Scientist: The target is a MutT/nudix family DNA hydrolase from Pseudonocardiaceae, possibly just one domain of it.

Target sequence: MDYIDTADAVLFAYDYQRTLRVLTILRRWDPFQGRKALPGGHVDPGEDTRAAAARELAEETSVILPATQLSQVDVYAAPGRDPRGPYRTFAYTALLPTMPRPIAADDAAAAEWTPVPLIRAELHSMAFDHRTIVLDAAATLGLIRAV

Starting nanobody binder, numbered sequentially along its chain: QVQLQESGGGLVQAGGSLRLSCAASGNISGIVAMGWYRQAPGKERELVASIIGRKTTHYADSVKGRFTISRDNAKNTVYLQMNSLKPEDTAVYYCAAIVVTPDFPVVNLDDGFNYWGQGTQVTVSS

Modelled complex:
């Protein structure tokens, strides 16, 4: 089975009120048009997946950091996770010391820092399996308690 | 290091066109974004246009529809095509790049430009 490889970035930061937030984009196109998603996209031929996550983050949100500051969360390849085909994604995460203002671009209609508690409570629908990825990343970094 | 070399500035009548070029040389593998800033006398420097990664572009509202940024990957060169020029476009235009290293601090687009060209004058006469 040949996968279509993507990479996603799961960036966390605390806001002024010490609420944990994750950087999300609003999808411009189908599938999941208008839903929140993690910044990410296709891994180019020969491109390292961590580098792809950093590049896609910059292209979609204008938030720029070295790929070396990203830590791998996991690889997500569940059948049907992407309605377009056999996609797998390499998820990478970081807790940022500050909350840079994003500027949406490329395939993102908007970019914002979304409160993780609202994602955890399912008050914000996310595209694909991105809710699971966010919660896995936060738990791995010790930012939320396992329930 | 990265060196940035601008060219293509000059004097042009209102309504005319100019094409600015910026060639990047040196240790260019860390370049994540390139762009053009301008500074008119007595004004703050402002971002005019930028290109992030391969194709993602941004423009100041004042130049949308008139200016186009593009990149020639083979030549490591970024262009600014400036059409329908107005006297208000008169400024020194600076090429800039965001170069990322392992210890580069996380920034947004506006804060990350860390390499700069010497600037090229664009003068639009009425």
């Amino acid at each position: 089975m040949d996968y279509i490889d993507t990479a996603d970035a799961v960036l966390f930061a605390y806001d002024y009120q010490r609420t944990l937030r994750v950087l999300t984009i609003l999808r411009r196109w189908d599938p999941f048009q208008g839903r929140k998603a993690l910044p990410g996209g296709h891994v180019d031929p020969g491109e390292d997946t961590r580098a792809a996550a950093a590049r896609e983050l910059a292209e979609e949100t204008s938030v720029i950091l070295p790929a070396t500051q990203l830590s791998q969360v996991d690889v997500y390849a569940a059948p049907g996770r992407d309605p377009r085909g056999p996609y797998r994604t390499f998820a990478y995460t970081a807790l940022l010391p500050t909350m840079p203002r994003p500027i949406a671009a490329d395939d993102a209609a908007a970019a914002e820092w979304t409160p993780v508690p609202l994602i955890r409570a399912e008050l914000h629908s996310m595209a694909f399996d991105h809710r699971t990825i966010v919660l896995d990343a936060a738990a791995t970094l010790g930012l939320i308690r396992a329930v | 290091q990265v060196q940035l070399q601008e060219s293509g500035g000059g004097l042009v009548q209102a309504g005319g066109s100019l094409r600015l070029s910026c060639a990047a040389s040196g240790n260019i593998s860390g370049i994540v974004a390139m762009g053009w800033y301008r500074q008119a006398p007595g004004k703050e420097r402002e971002l005019v246009a930028s290109i992030i990664g391969r194709k993602t572009t941004h423009y100041a509202d004042s130049v949308k529809g008139r200016f186009t940024i593009s990149r020639d990957n083979a030549k490591n060169t970024v262009y600014l095509q400036m059409n329908s020029l107005k006297p208000e476009d008169t400024a020194v235009y600076y090429c800039a790049a965001i170069v990322v290293t392992p210890d580069f601090p996380v920034v947004n687009l506006d804060d990350g430009f860390n390499y700069w060209g010497q600037g090229t004058q664009v003068t639009v006469s009425s």

Colleague: Every structure and every effect on binding here is a computational prediction, not a measurement.

Scientist: For the first trial, is histidine in place of the binder's Thr56 likely to make it stickier?

Colleague: No, likely far less sticky. Thr56, in CDR2, rests against the target's helical Glu59, and with histidine no reliable binding pose emerges. The ring may be too bulky there. The starting design remains the running best.

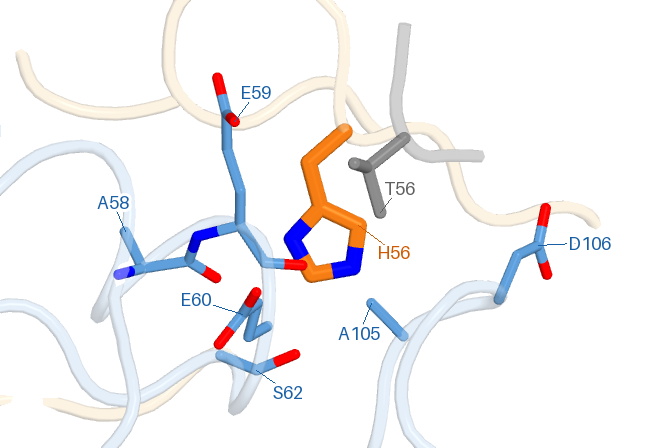
Histidine in place of Thr56 near the target's Glu59, with the old side chain gray, the new one orange and target residues blue. These views use one predicted model apiece and draw its polar contacts as dashes; a bond that most other predictions lack is treated as absent in the text.

Scientist: Does the variant with valine in place of Leu109 lose predicted affinity?

Colleague: Yes, a great deal, so leucine stays. This CDR3 residue makes a backbone-to-backbone hydrogen bond with the target's Ser62. Valine could make that bond too, so the contacts don't explain why the pose becomes uncertain.

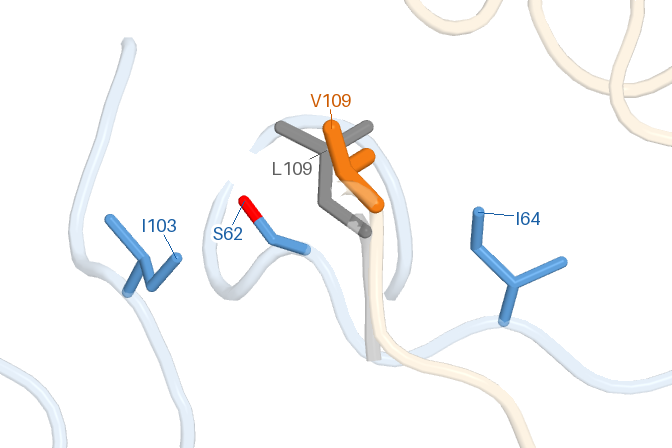
Valine in place of Leu109, beside the target's Ser62, Ile64 and Ile103.

Scientist: If we put phenylalanine in place of Arg54, do we lose predicted affinity?

Colleague: Yes, it falls sharply. Arg54, in CDR2, forms a salt bridge with the target's Asp44 and a backbone hydrogen bond to its Glu59, though it also lies near the target's like-charged Arg55. The variant has no dependable pose, probably because phenylalanine cannot pair with Asp44. Arginine stays.

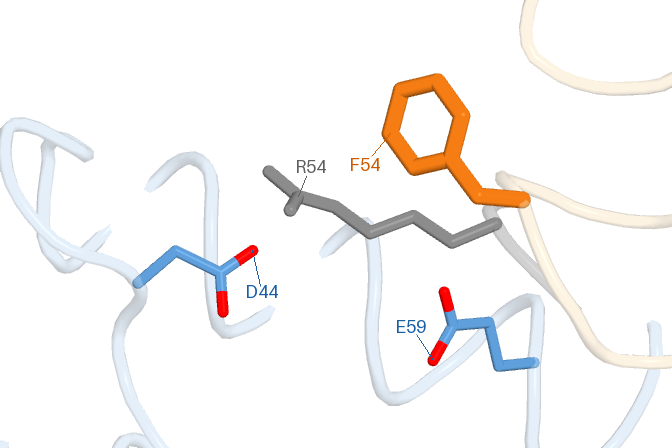
Phenylalanine in place of Arg54, laid onto the earlier pose, with the target's Asp44 and Glu59.

Scientist: What is the predicted impact of tyrosine in place of Phe104?

Colleague: Computed binding strength drops steeply, and the mutation is dropped. Phe104, in CDR3, lies against the target's Pro66 and has a backbone hydrogen bond to its Gln69. Tyrosine adds only a hydroxyl, yet leaves the docking uncertain. Perhaps a polar tip suits that nonpolar contact poorly.

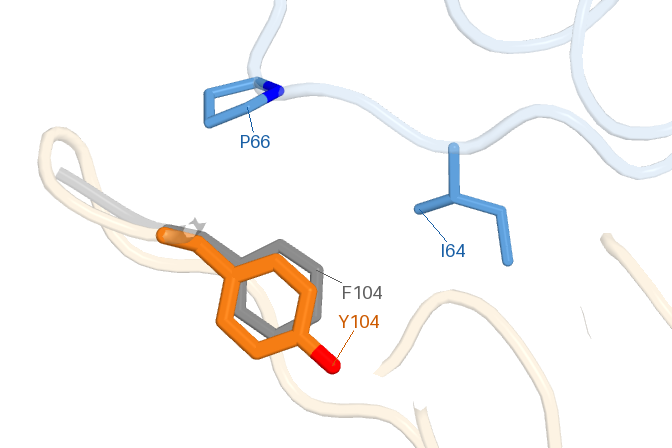
Tyrosine in place of Phe104, beside the target's Ile64 and Pro66.

Scientist: Does lysine in place of Leu109 undermine what the running best does well?

Colleague: Yes, it is predicted to undermine it badly. With no trustworthy pose, the backbone bond to the target's Ser62 can't be confirmed. A charge may be unwelcome here, but uncharged valine also fared badly, so charge can't be the whole account. Leucine stays.

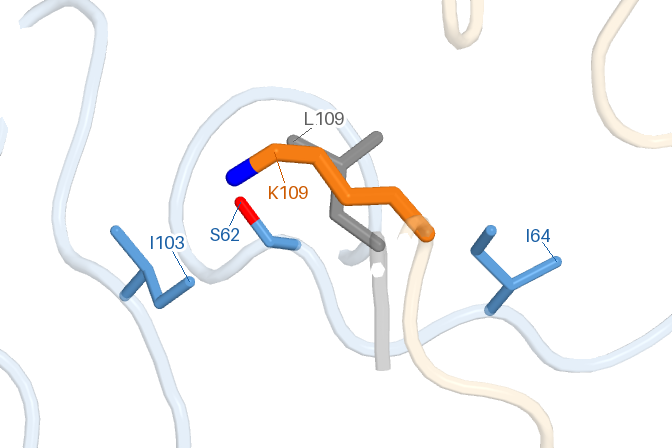
Lysine in place of Leu109, beside the target's Ser62, Ile64 and Ile103.

Scientist: I'm worried proline in place of Val106 might wreck predicted binding. Should I be?

Colleague: No, it is expected to enhance it, and this becomes the running best. Proline keeps valine's nonpolar contacts with the target's Leu65 and Leu96, while the binder's Pro102 gains a backbone hydrogen bond to the target's Gln69. Proline restricts the backbone, so it may hold CDR3 in a shape that fits.

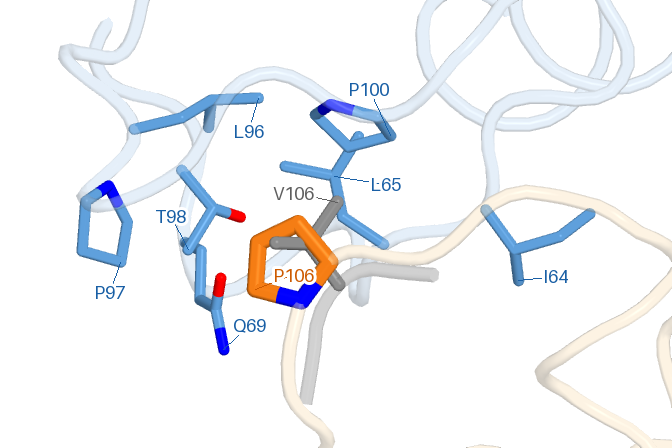
Proline in place of Val106, near the target's Leu65, Gln69 and Leu96.

Scientist: Is threonine in place of that Pro106 likely to make the binder stickier?

Colleague: No, likely much less sticky, so proline is kept. Where proline nestles against the target's Leu65 and Leu96, threonine yields no convincing pose. It plausibly both loosens the loop and brings a hydroxyl to a greasy patch.

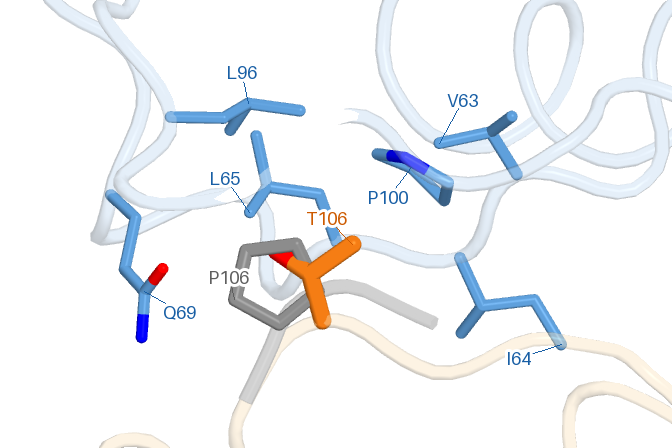
Threonine in place of Pro106, near the target's Leu65 and Leu96.

Scientist: Does the variant with phenylalanine in place of Ile98 lose predicted affinity?

Colleague: Yes, heavily. Ile98, in CDR3, leans on the target's Ile64, and the variant cannot be placed with confidence. Both side chains are hydrophobic, which suggests the ring's size or shape is the trouble. Isoleucine stays.

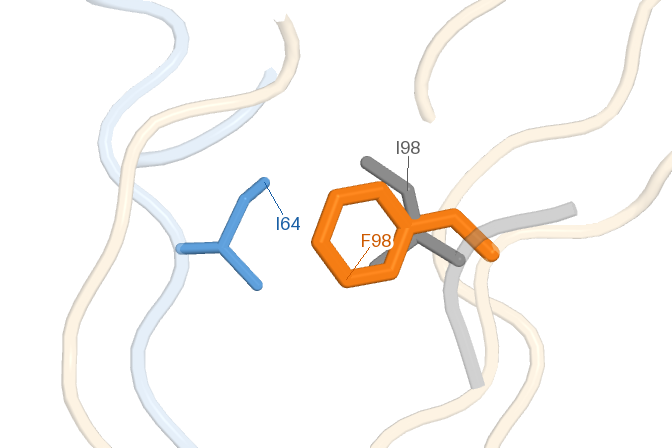
Phenylalanine in place of Ile98, beside the target's Ile64.

Scientist: If we put tyrosine in place of the binder's Pro102, do we lose predicted affinity?

Colleague: Yes, it falls a long way, and proline remains. This CDR3 proline supplies the recently gained backbone bond to the target's Gln69. Tyrosine leaves the pose unresolved, perhaps because the loop needs proline's bend to present that backbone.

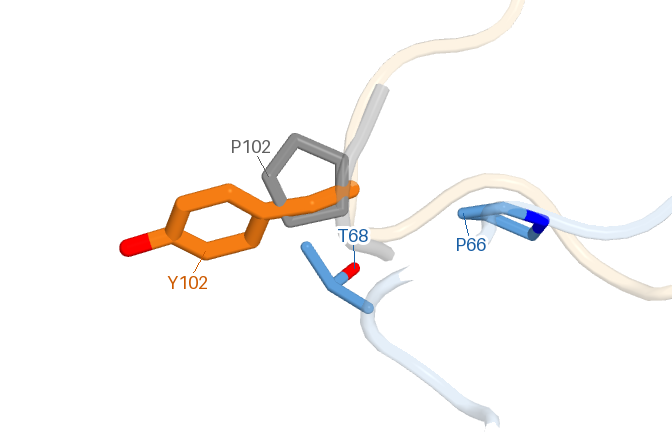
Tyrosine in place of the binder's Pro102, near the target's Pro66 and Thr68.

Scientist: What is the predicted impact of tryptophan in place of Asn108?

Colleague: Modelled binding strength decreases greatly, so asparagine stays. Asn108, in CDR3, only grazes the target's Ser62, Pro100 and Arg101, and tryptophan gives no reliable pose. Light contact need not mean spare room, and the large ring may crowd those loops.

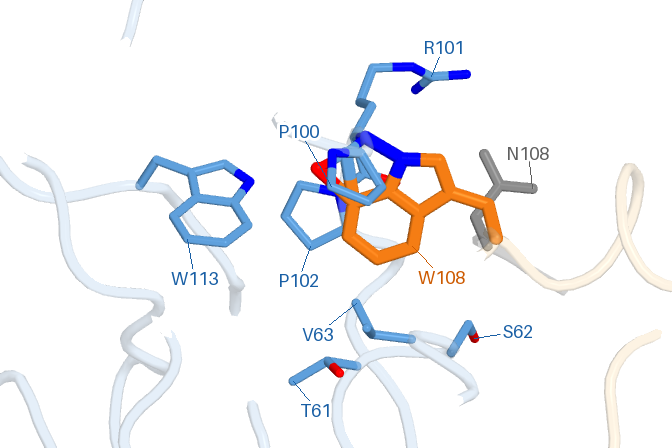
Tryptophan in place of Asn108, near the target's Ser62, Pro100 and Arg101.

Scientist: Does tyrosine in place of Arg54 undermine the running best?

Colleague: Yes, severely, by prediction. Arg54 rests on the target's Asp44, forms the salt bridge with it and keeps its backbone bond to Glu59. Tyrosine, like phenylalanine, leaves the docking in doubt. A hydroxyl apparently cannot stand in for the positive charge, and arginine is retained.

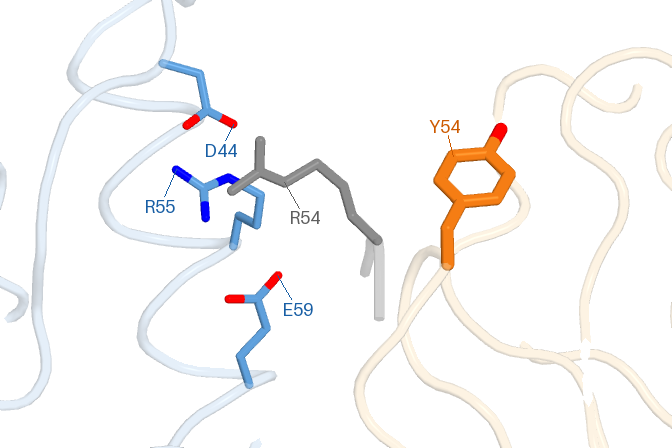
Tyrosine in place of Arg54, with the target's Asp44, Arg55 and Glu59.

Scientist: I'm worried valine in place of Leu109, now alongside Pro106, might wreck predicted binding. Should I be?

Colleague: No, this time it should enhance it, giving a new running best. Valine keeps the backbone bond to the target's Ser62 and adds packing against Ser62 and Ile64, although the binder's Ile52 loses touch with the target's Glu59. Only Pro106 distinguishes this from the earlier valine trial, so a stiffer loop may be what lets valine settle.

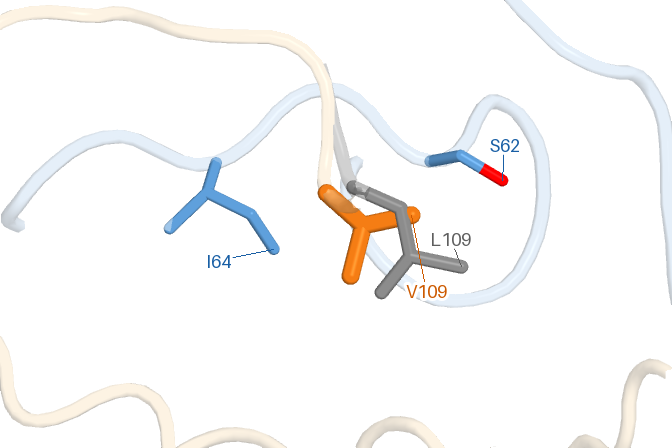
Valine in place of Leu109, beside the target's Ser62 and Ile64.

Scientist: Is arginine in place of His58 likely to make the binder stickier?

Colleague: Yes, likely stickier, and it is carried forward. His58, in CDR2, just brushes the target's Ser62 and its loop from Ile103 to Ala105. Arginine lies properly against Ile103. No salt bridge appears, so the gain probably comes from its long side chain reaching that nonpolar residue.

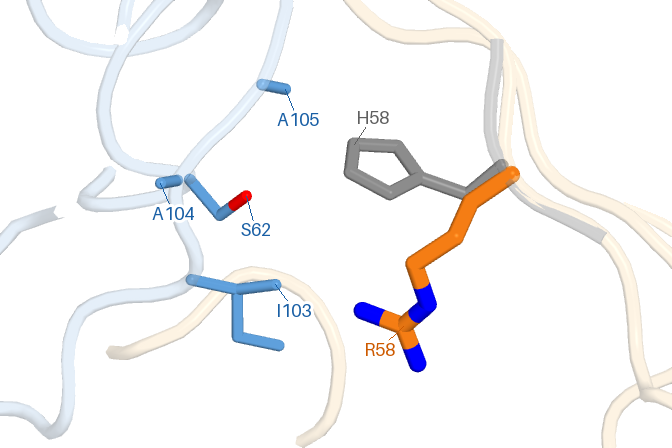
Arginine in place of His58, near the target's Ser62, Ile103, Ala104 and Ala105.

Scientist: Does the variant with asparagine in place of that Arg58 lose predicted affinity?

Colleague: Yes, a lot, so arginine stays. The packing against the target's Ile103 disappears, and asparagine finds no lasting contact. It is presumably too short to reach.

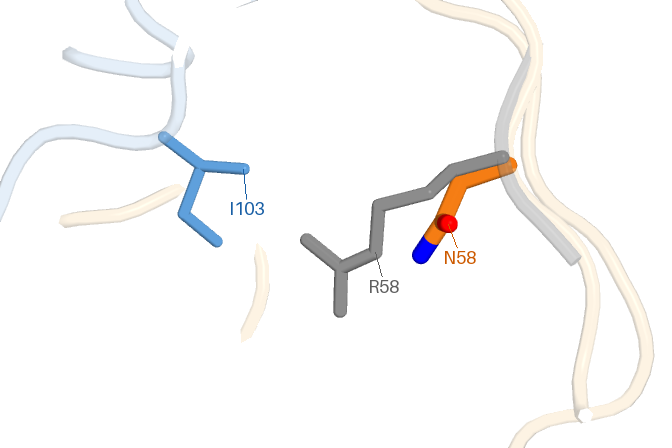
Asparagine in place of Arg58, with the target's Ile103.

Scientist: If we put serine in place of Thr56, do we lose predicted affinity?

Colleague: No, we gain it, and this becomes the running best. Serine still sits against the target's Glu59 and now also hydrogen bonds to its backbone. Shedding threonine's methyl may let the hydroxyl approach better. Together with the histidine result, that suggests a tight space.

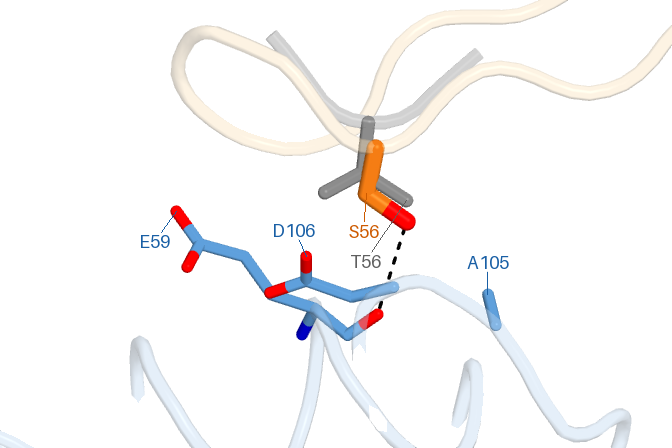
Serine in place of Thr56, near the target's Glu59, Ala105 and Asp106.

Scientist: What is the predicted impact of threonine in place of Asn108?

Colleague: Computed binding strength is about the same, so the running best keeps asparagine. By now Asn108 hydrogen bonds to the backbone of the target's Arg101. Threonine preserves that bond and adds packing against the target's Arg101 and Ile103, but extra contact brings no clear benefit.

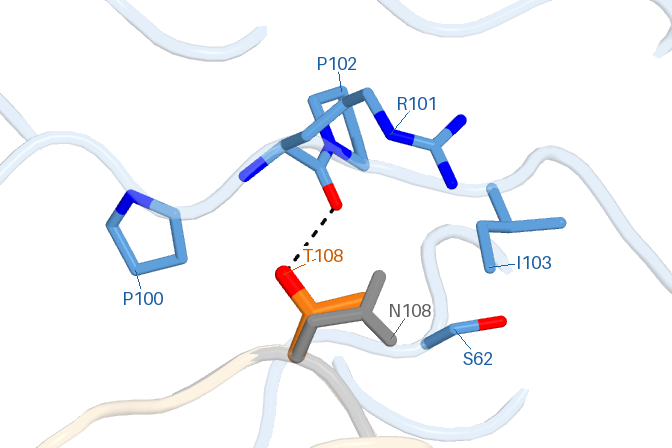
Threonine in place of Asn108, near the target's Ser62, Arg101 and Ile103.

Scientist: Which design is best overall?

Colleague: The one carrying Ser56, Arg58, Pro106 and Val109. It is predicted to bind far better than the start, with a confidently modelled interface.

Final sequence: QVQLQESGGGLVQAGGSLRLSCAASGNISGIVAMGWYRQAPGKERELVASIIGRKSTRYADSVKGRFTISRDNAKNTVYLQMNSLKPEDTAVYYCAAIVVTPDFPPVNVDDGFNYWGQGTQVTVSS

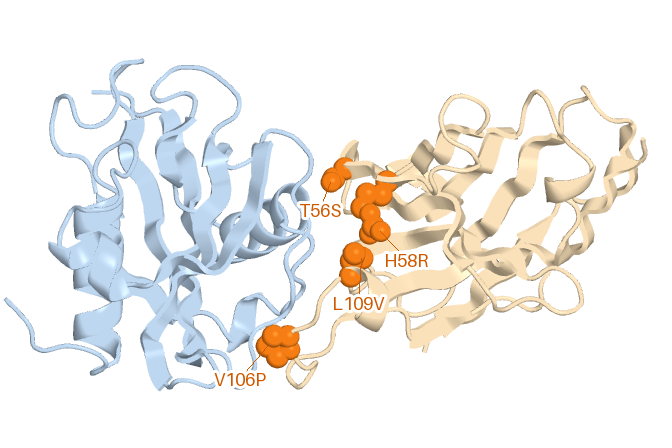
The whole final complex, target pale blue and binder pale orange, with side chains that differ from the start as orange spheres.

Scientist: So what does this target want from a binder?

Colleague: The predictions favor a CDR3 that follows the target's loop from Ser62 to Pro66. The binder's Val107 and Val109 pair backbones with the target's Ile64 and Ser62. Nonpolar side chains cover that stretch: the binder's Ile98 and Val32, from CDR1, on Ile64, Val100 on Pro66, Phe104 on both, and Pro106 on Leu65 and Leu96. Proline is favored at binder positions 102 and 106, and valine at 109 only with Pro106 present. Position 108 suits a small polar residue that bonds to the backbone of the target's Arg101.

In CDR2, they favor Arg54 for the salt bridge to the target's Asp44, a small hydroxyl at 56 for the backbone of Glu59, and a long side chain at 58 to reach Ile103. The binder's Ile52 rests on the target's Ala58, Glu59 and Ser62.

They disfavor aromatic replacements at binder positions 54, 56, 98, 102 and 108, an added hydroxyl at 104 or 106, asparagine at 58 and, at least in the starting loop, lysine at 109.